Biochemist: The target's only histidine sits between two cysteines, at the edge of a largely helical site rich in acidic residues. The protein is a copper chaperone from Actinomycetes, and the binder is a nanobody, numbered straight along its chain rather than by an antibody scheme.

The target sequence is: MTANAQTSQPGAVTTVYDVKGMTCGHCESAVNSEISEIAGVSSVQAVAATGKVTVVSAAPLDEEAVRAAIDEAGYELAGTTA

The starting nanobody is: QVQLVETGGGLVQAGGSLRLSCVASGGDGIITYHGWFRQAPGKERDFVAGINWIRGRIYYQDSVKGRFTISRDNAKNTVYLQMNSLKPEDTAVYYCKARVADIEDPDYFERVWGRGTLVTVSS

The predicted pose of the binder on its target:
Amino acid sequence: MTANAQTSQPGAVTTVYDVKGMTCGHCESAVNSEISEIAGVSSVQAVAATGKVTVVSAAPLDEEAVRAAIDEAGYELAGTTA
Amino acid sequence: QVQLVETGGGLVQAGGSLRLSCVASGGDGIITYHGWFRQAPGKERDFVAGINWIRGRIYYQDSVKGRFTISRDNAKNTVYLQMNSLKPEDTAVYYCKARVADIEDPDYFERVWGRGTLVTVSS
């Protein structure tokens, strides 16, 4: 089987962010959309029930870019736990 | 619908400066956020700077911090990006973005992008 370089890249990073203020279903979609605009992001899953946002990216993201994206979505980055 | 138009791009020598403008017009939504993004040839569009209109917070990507300044002029409905100490790696098409909240339902929003303005920094 030939390797699929896009799905097996070494060094992919998973980071979990704590986000305050996500209290509705629309929150997840807004956060996912804004974080996906950051270069290098391959997946985003925001979970309002836990306040956790899981991001897979090619390299560690610029925290200011993440904070700006979450603020633009209407919420606040509280920290990082991954 | 809100429309965004960028101006101020051009060719500049490394170490030089440019000021980009983003004028918002039309529409009946509330602009809550403006951002600047850039796309270099062969790369993804990347965050540069942002300003939250409601909270007044300003954000910069680390690579531009100290060189670029985002500001606004509410009377002209305009957001600026002052770019100083430009480097060849700053060469890109720069896009203005706005988050526009619906007046009737603030949880509903749309993202609006400008058409972009090319900045070329030669060495």

What kind of evidence do we have?

Structural biologist: Every structure and every effect on binding here is a computer prediction, and none is measured. The starting nanobody has no reliable placement on the target, and it is the current lead until something beats it.

Biochemist: What does R99T do, in the binder's CDR3 loop?

Structural biologist: Predicted affinity stays about level, so the change is not kept. The threonine hydrogen-bonds to target E72, whereas the starting model is too uncertain to assign the arginine any partner. That bond brings no overall advantage.

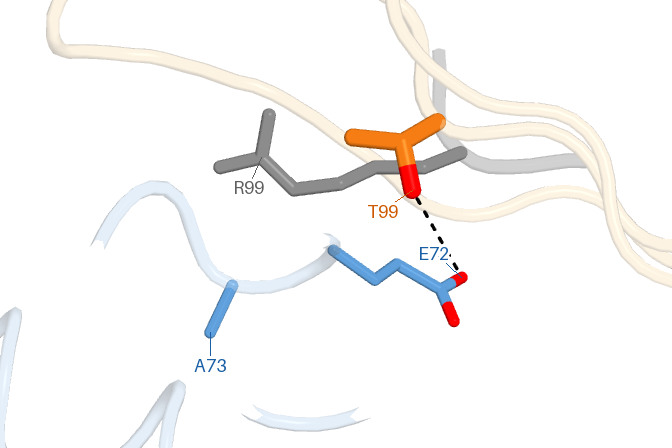
Binder change R99T is shown near target E72 and A73, with the old side chain gray, the new one orange and target residues blue. These views use one predicted model apiece and draw its polar contacts as dashes; the text counts only contacts that most of the models share.

Biochemist: And R111Q, further along CDR3?

Structural biologist: That is expected to hurt. Neither version settles into a dependable position, so contacts cannot explain it. Giving up a positive charge against an acidic target is one possible cost.

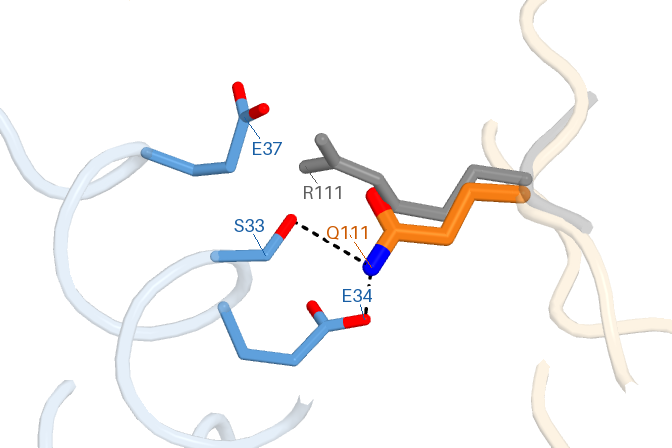
Binder change R111Q is shown with target S33, E34 and E37.

Biochemist: What about R111K at the same position?

Structural biologist: Predicted affinity rises, and this becomes the current lead. Where the arginine has no definable contacts, the lysine forms salt bridges with target E34 and E37, rests against E37 and hydrogen-bonds to S33. Arginine is positive too, so charge alone is not the explanation. I infer that lysine's compact charged tip fits better among these side chains.

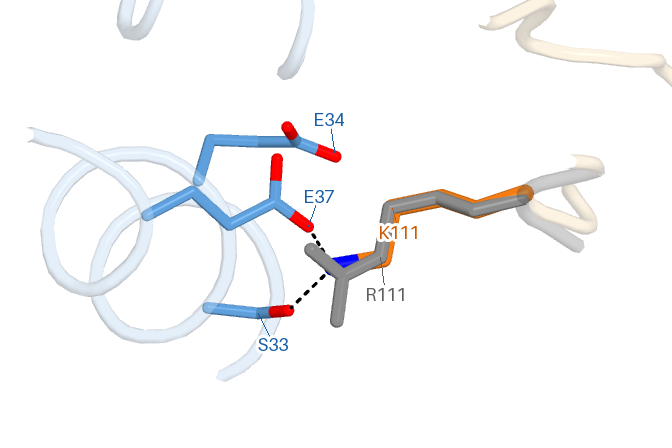
Binder change R111K is shown with target S33, E34 and E37.

Biochemist: The next design pairs Y33N in CDR1 with F109Y in CDR3. How does it fare?

Structural biologist: The calculation favors it, and both changes join K111 in the current lead. Binder Y33 lies against target E72; asparagine keeps that contact and adds a hydrogen bond to D71. Binder F109 has no consistent partner, but tyrosine nestles against target A30, E34 and A73 and hydrogen-bonds to E34. Elsewhere, the binder's D107 backbone gains a hydrogen bond to target H26, and binder K111 settles against E34, while binder R99 loses its salt bridge to that glutamate. Both new side chains offer donors suited to carboxylates, though this design cannot divide the credit.

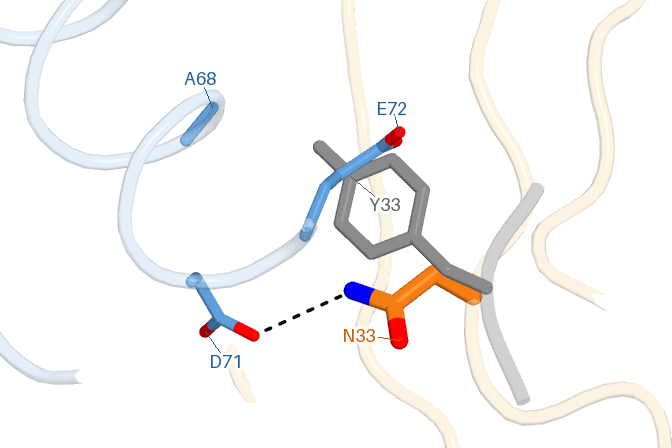
Binder change Y33N is shown with target A68, D71 and E72.

Biochemist: How about Y59R in CDR2 together with Y109N?

Structural biologist: Predicted affinity falls steeply. In the current lead, binder Y59 lies across target R67, A68 and D71 and hydrogen-bonds to D71, while Y109 covers the patch around target E34. With both rings replaced, the nanobody has no convincing placement. Lost packing is a plausible cause, but either change could be responsible.

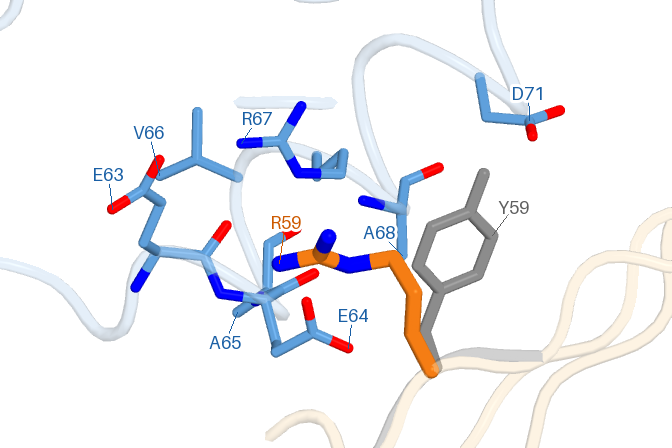
Binder change Y59R is overlaid on the earlier design's pose, beside target E63 through A68 and D71.

Biochemist: What happens with I54L, in CDR2?

Structural biologist: It is predicted to be harmless but no improvement, so I54 stays. Neither side chain keeps in touch with the target, which probably explains why exchanging these similar hydrophobic residues matters so little.

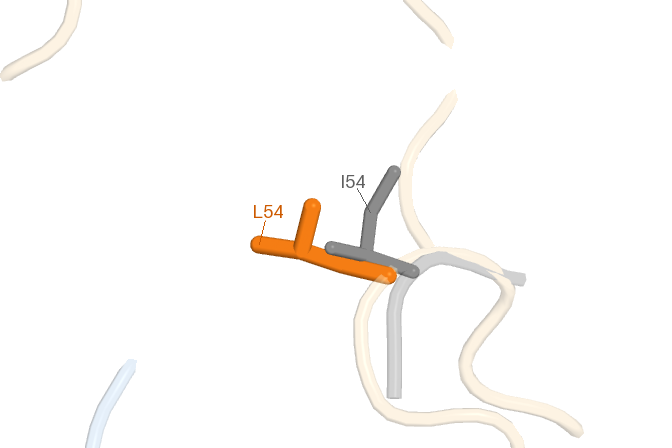
Binder change I54L is shown with no target residue near enough to draw.

Biochemist: And N52F, in the same loop?

Structural biologist: The calculation disfavors it. Binder N52 touches target D71 and hydrogen-bonds to it. Phenylalanine spreads over target A68, D71 and E72 but cannot donate that bond, and binder N33 also loses its bond to D71 and its contact with E72. This acidic spot seems to prefer small polar partners to a nonpolar ring.

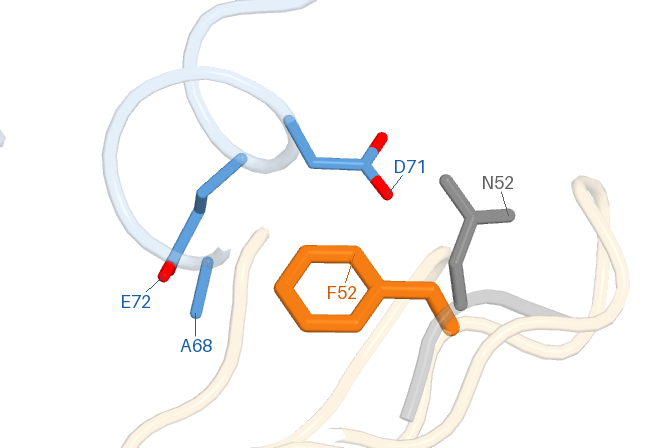
Binder change N52F is shown with target A68, D71 and E72.

Biochemist: Suppose R57K in CDR2 comes with R99L in CDR3?

Structural biologist: That pair is expected to hurt badly. In the current lead, binder R57 only grazes target D71, while R99 leans on E72 and hydrogen-bonds to its backbone. The variant cannot be positioned with confidence. A leucine side chain cannot make that bond, which may contribute, but threonine at 99 is tolerated in the starting design, and neither change is isolated here.

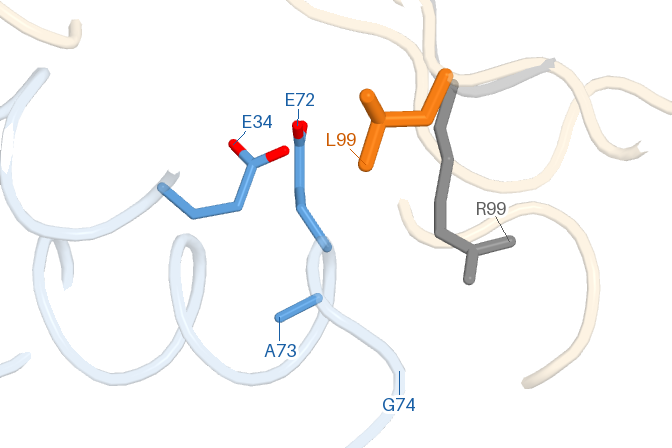
Binder change R99L is overlaid on the earlier design's pose, near target E34, E72, A73 and G74.

Biochemist: What comes of N33S with Y59V?

Structural biologist: A large fall in predicted affinity. Binder N33 and Y59 both hydrogen-bond to target D71, and without them no trustworthy arrangement emerges. Serine may be too short to reach, and valine has neither the ring nor the hydroxyl, though their separate costs are unknown.

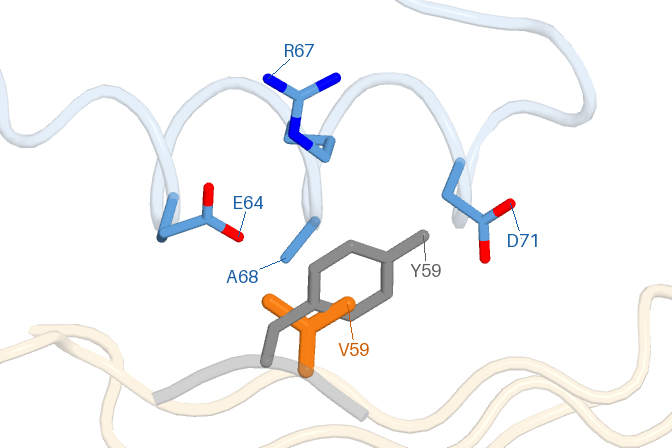
Binder change Y59V is shown with target E64, R67, A68 and D71.

Biochemist: How does Y108D, in CDR3, compare with the current lead?

Structural biologist: The calculation has no real preference, and the tyrosine is retained. Its ring rests on target H26, the lone histidine, whereas aspartate finds no lasting contact. That ring contact apparently contributes little in this design.

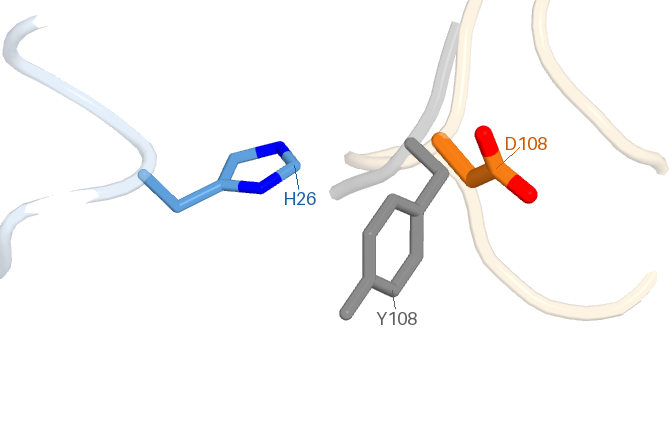
Binder change Y108D is shown with target H26.

Biochemist: What about N33H combined with Y109F?

Structural biologist: This design is predicted to be harmful. Histidine sits against target D71 and E72 and still makes a hydrogen bond, to the backbone of D71. Phenylalanine keeps only the contact with target A30, giving up A73 and both the packing and the bond at E34. A new contact between binder K65 and target E64 does not compensate. The missing hydroxyl is a suspect, but the histidine may share the blame.

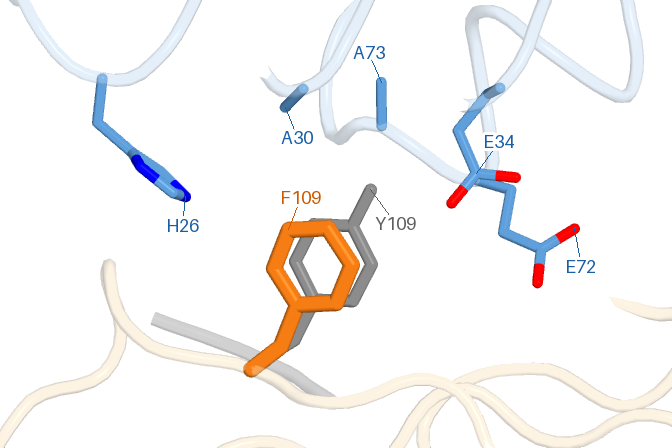
Binder change Y109F is shown with target H26, A30, E34, E72 and A73.

Biochemist: And two changes within CDR3, R99F and Y109P?

Structural biologist: They are strongly disfavored by the calculation. The side chains that hydrogen-bond to target E34 and the E72 backbone are both gone, and the complex becomes too uncertain to describe. Neither replacement can donate such a bond, and proline might also distort the loop.

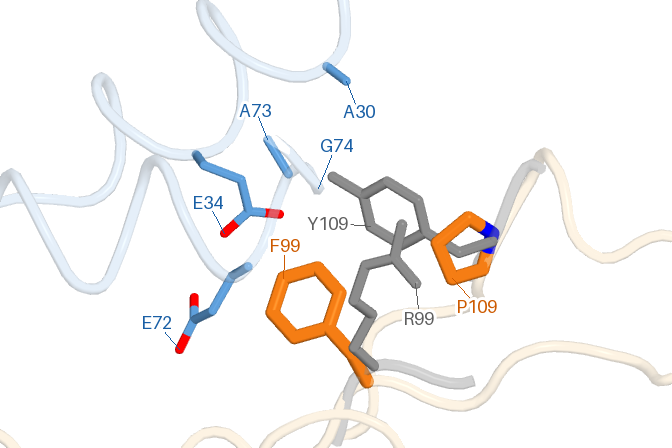
Binder changes R99F and Y109P are shown with target A30, E34, E72, A73 and G74.

Biochemist: What does Y109F do alone?

Structural biologist: Predicted affinity falls. Tyrosine contacts target A30, E34 and A73, but phenylalanine holds none of them steadily, and the binder's D107 backbone loses its bond to target H26. Only the hydroxyl differs, so I infer that its hydrogen bond to E34 anchors the ring and perhaps the neighboring loop. This supports a contribution from F109Y in the earlier pairing with Y33N.

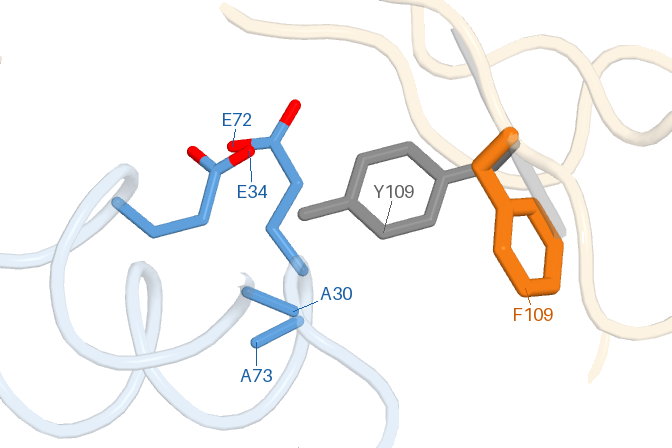
Binder change Y109F is shown with target A30, E34, E72 and A73.

Biochemist: How does G35H, in CDR1, fare alongside Y59R?

Structural biologist: It is predicted to be very harmful as a pair. Binder G35 just brushes target E72, and Y59 lies along the helix carrying D71; the variant has no clear docking position. Histidine may crowd a space that suits glycine, and arginine would put a positive charge near target R67. All the designs replacing Y59 do much worse, but each carries another change.

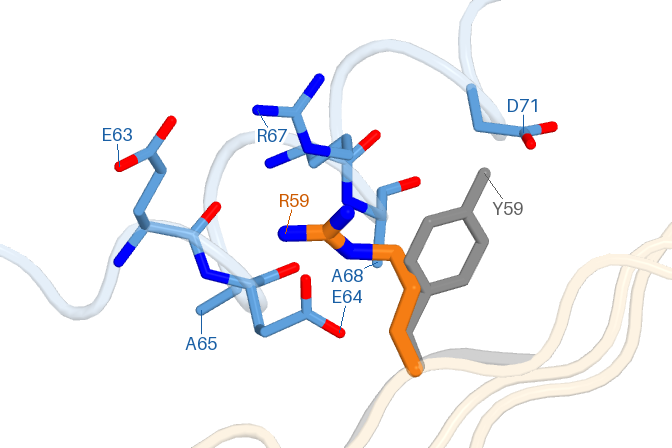
Binder change Y59R is overlaid on the earlier design's pose, near target E64, R67, A68 and D71.

Biochemist: What if N33R accompanies Y109F?

Structural biologist: Predicted affinity drops sharply. The bonds from binder N33 to target D71 and from Y109 to target E34 give way to a model with no dependable interface. Since Y109F alone costs less, arginine appears to add damage. Its charge complements D71 and E72, but it may be too long for the space.

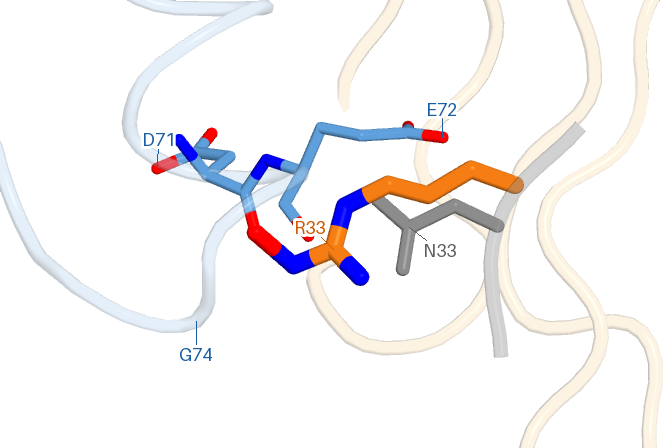
Binder change N33R is shown with target D71, E72 and G74.

Biochemist: And G35Y with Y109F?

Structural biologist: The calculation disfavors that heavily, more than Y109F alone. The hydroxyl that bonds to target E34 is removed, and a large ring replaces the glycine that skims target E72. The placement is too doubtful to give new contacts, so crowding at binder position 35 is only an inference.

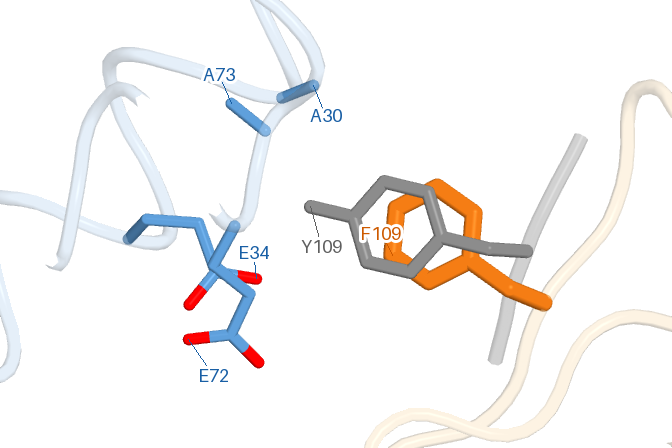
Binder change Y109F is shown beside target A30, E34, E72 and A73.

Biochemist: What is the effect of R55S, in CDR2?

Structural biologist: It is expected to help, and it enters the current lead. Arginine makes a salt bridge with target D71, while serine has no regular partner. Meanwhile, target H26 gains a hydrogen bond from binder Y108 and loses the one to the binder's D107 backbone. These contacts do not readily explain the gain. Perhaps D71, already served by binder N33, N52 and Y59, offers too little to repay immobilizing a long, well-hydrated side chain.

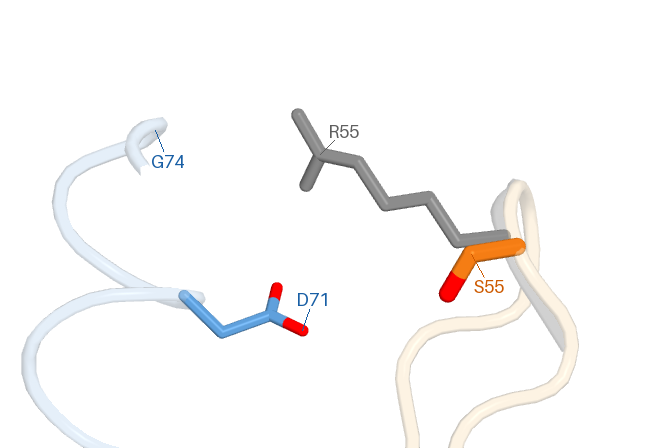
Binder change R55S is shown with target D71 and G74.

Biochemist: How about D107S, in CDR3?

Structural biologist: Predicted affinity is essentially unchanged, so the current lead stands. Aspartate makes glancing contact with target C24, and serine does the same with H26. Binder Y108 loses its bond to H26 at no evident cost, again suggesting that this edge of the site matters little.

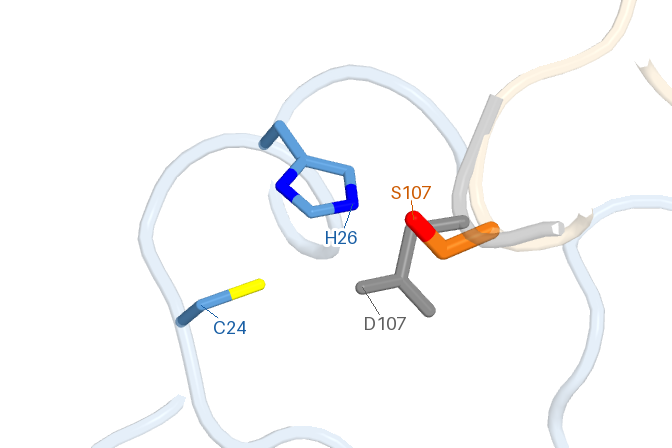
Binder change D107S is shown with target C24 and H26.

Biochemist: Which design comes out best overall?

Structural biologist: The one carrying Y33N, R55S, F109Y and R111K. The calculation favors it far above the start, although its modelled interface is only moderately confident.

Its sequence is: QVQLVETGGGLVQAGGSLRLSCVASGGDGIITNHGWFRQAPGKERDFVAGINWISGRIYYQDSVKGRFTISRDNAKNTVYLQMNSLKPEDTAVYYCKARVADIEDPDYYEKVWGRGTLVTVSS

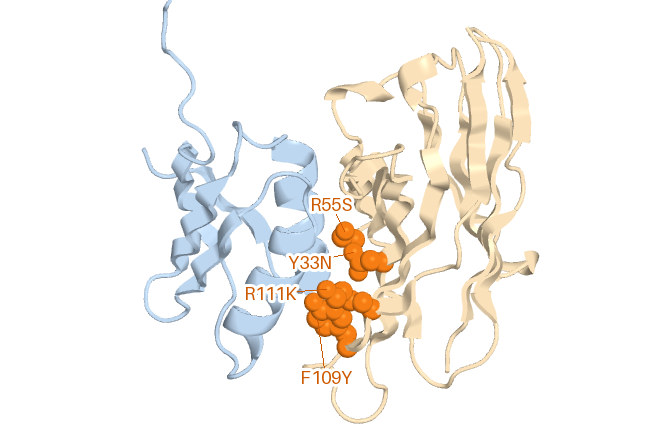
The whole final complex is shown with the target pale blue, the binder pale orange and the side chains that differ from the start as orange spheres.

Biochemist: So what does this target want from a binder?

Structural biologist: The predictions favor well-fitted hydrogen-bond donors and positive charges facing two acidic patches. At target E34 and E37, they favor lysine at binder 111 over arginine or glutamine, and tyrosine at 109, with its hydroxyl on E34 and its ring against A30 and A73. Binder K97, never varied, links the patches through salt bridges to E34, E37 and E72.

At target D71 and E72, the favored arrangement has asparagines at binder 33 and 52, tyrosine at 59, arginine at 99 and glycine at 35, although of these only N52 is tested alone in this interface. The binder's framework adds untested contacts, with F47 on target A65 and A68, and E44 and D46 on target A39.

The predictions argue against removing the hydroxyl at binder 109 and against bulky residues at 52, and probably at 33 and 35. Binder positions 54, 107 and 108 tolerate the replacements tried. Even on this acidic surface, a positive charge needs the right location: at binder 55, a small serine is favored over an arginine that makes a salt bridge.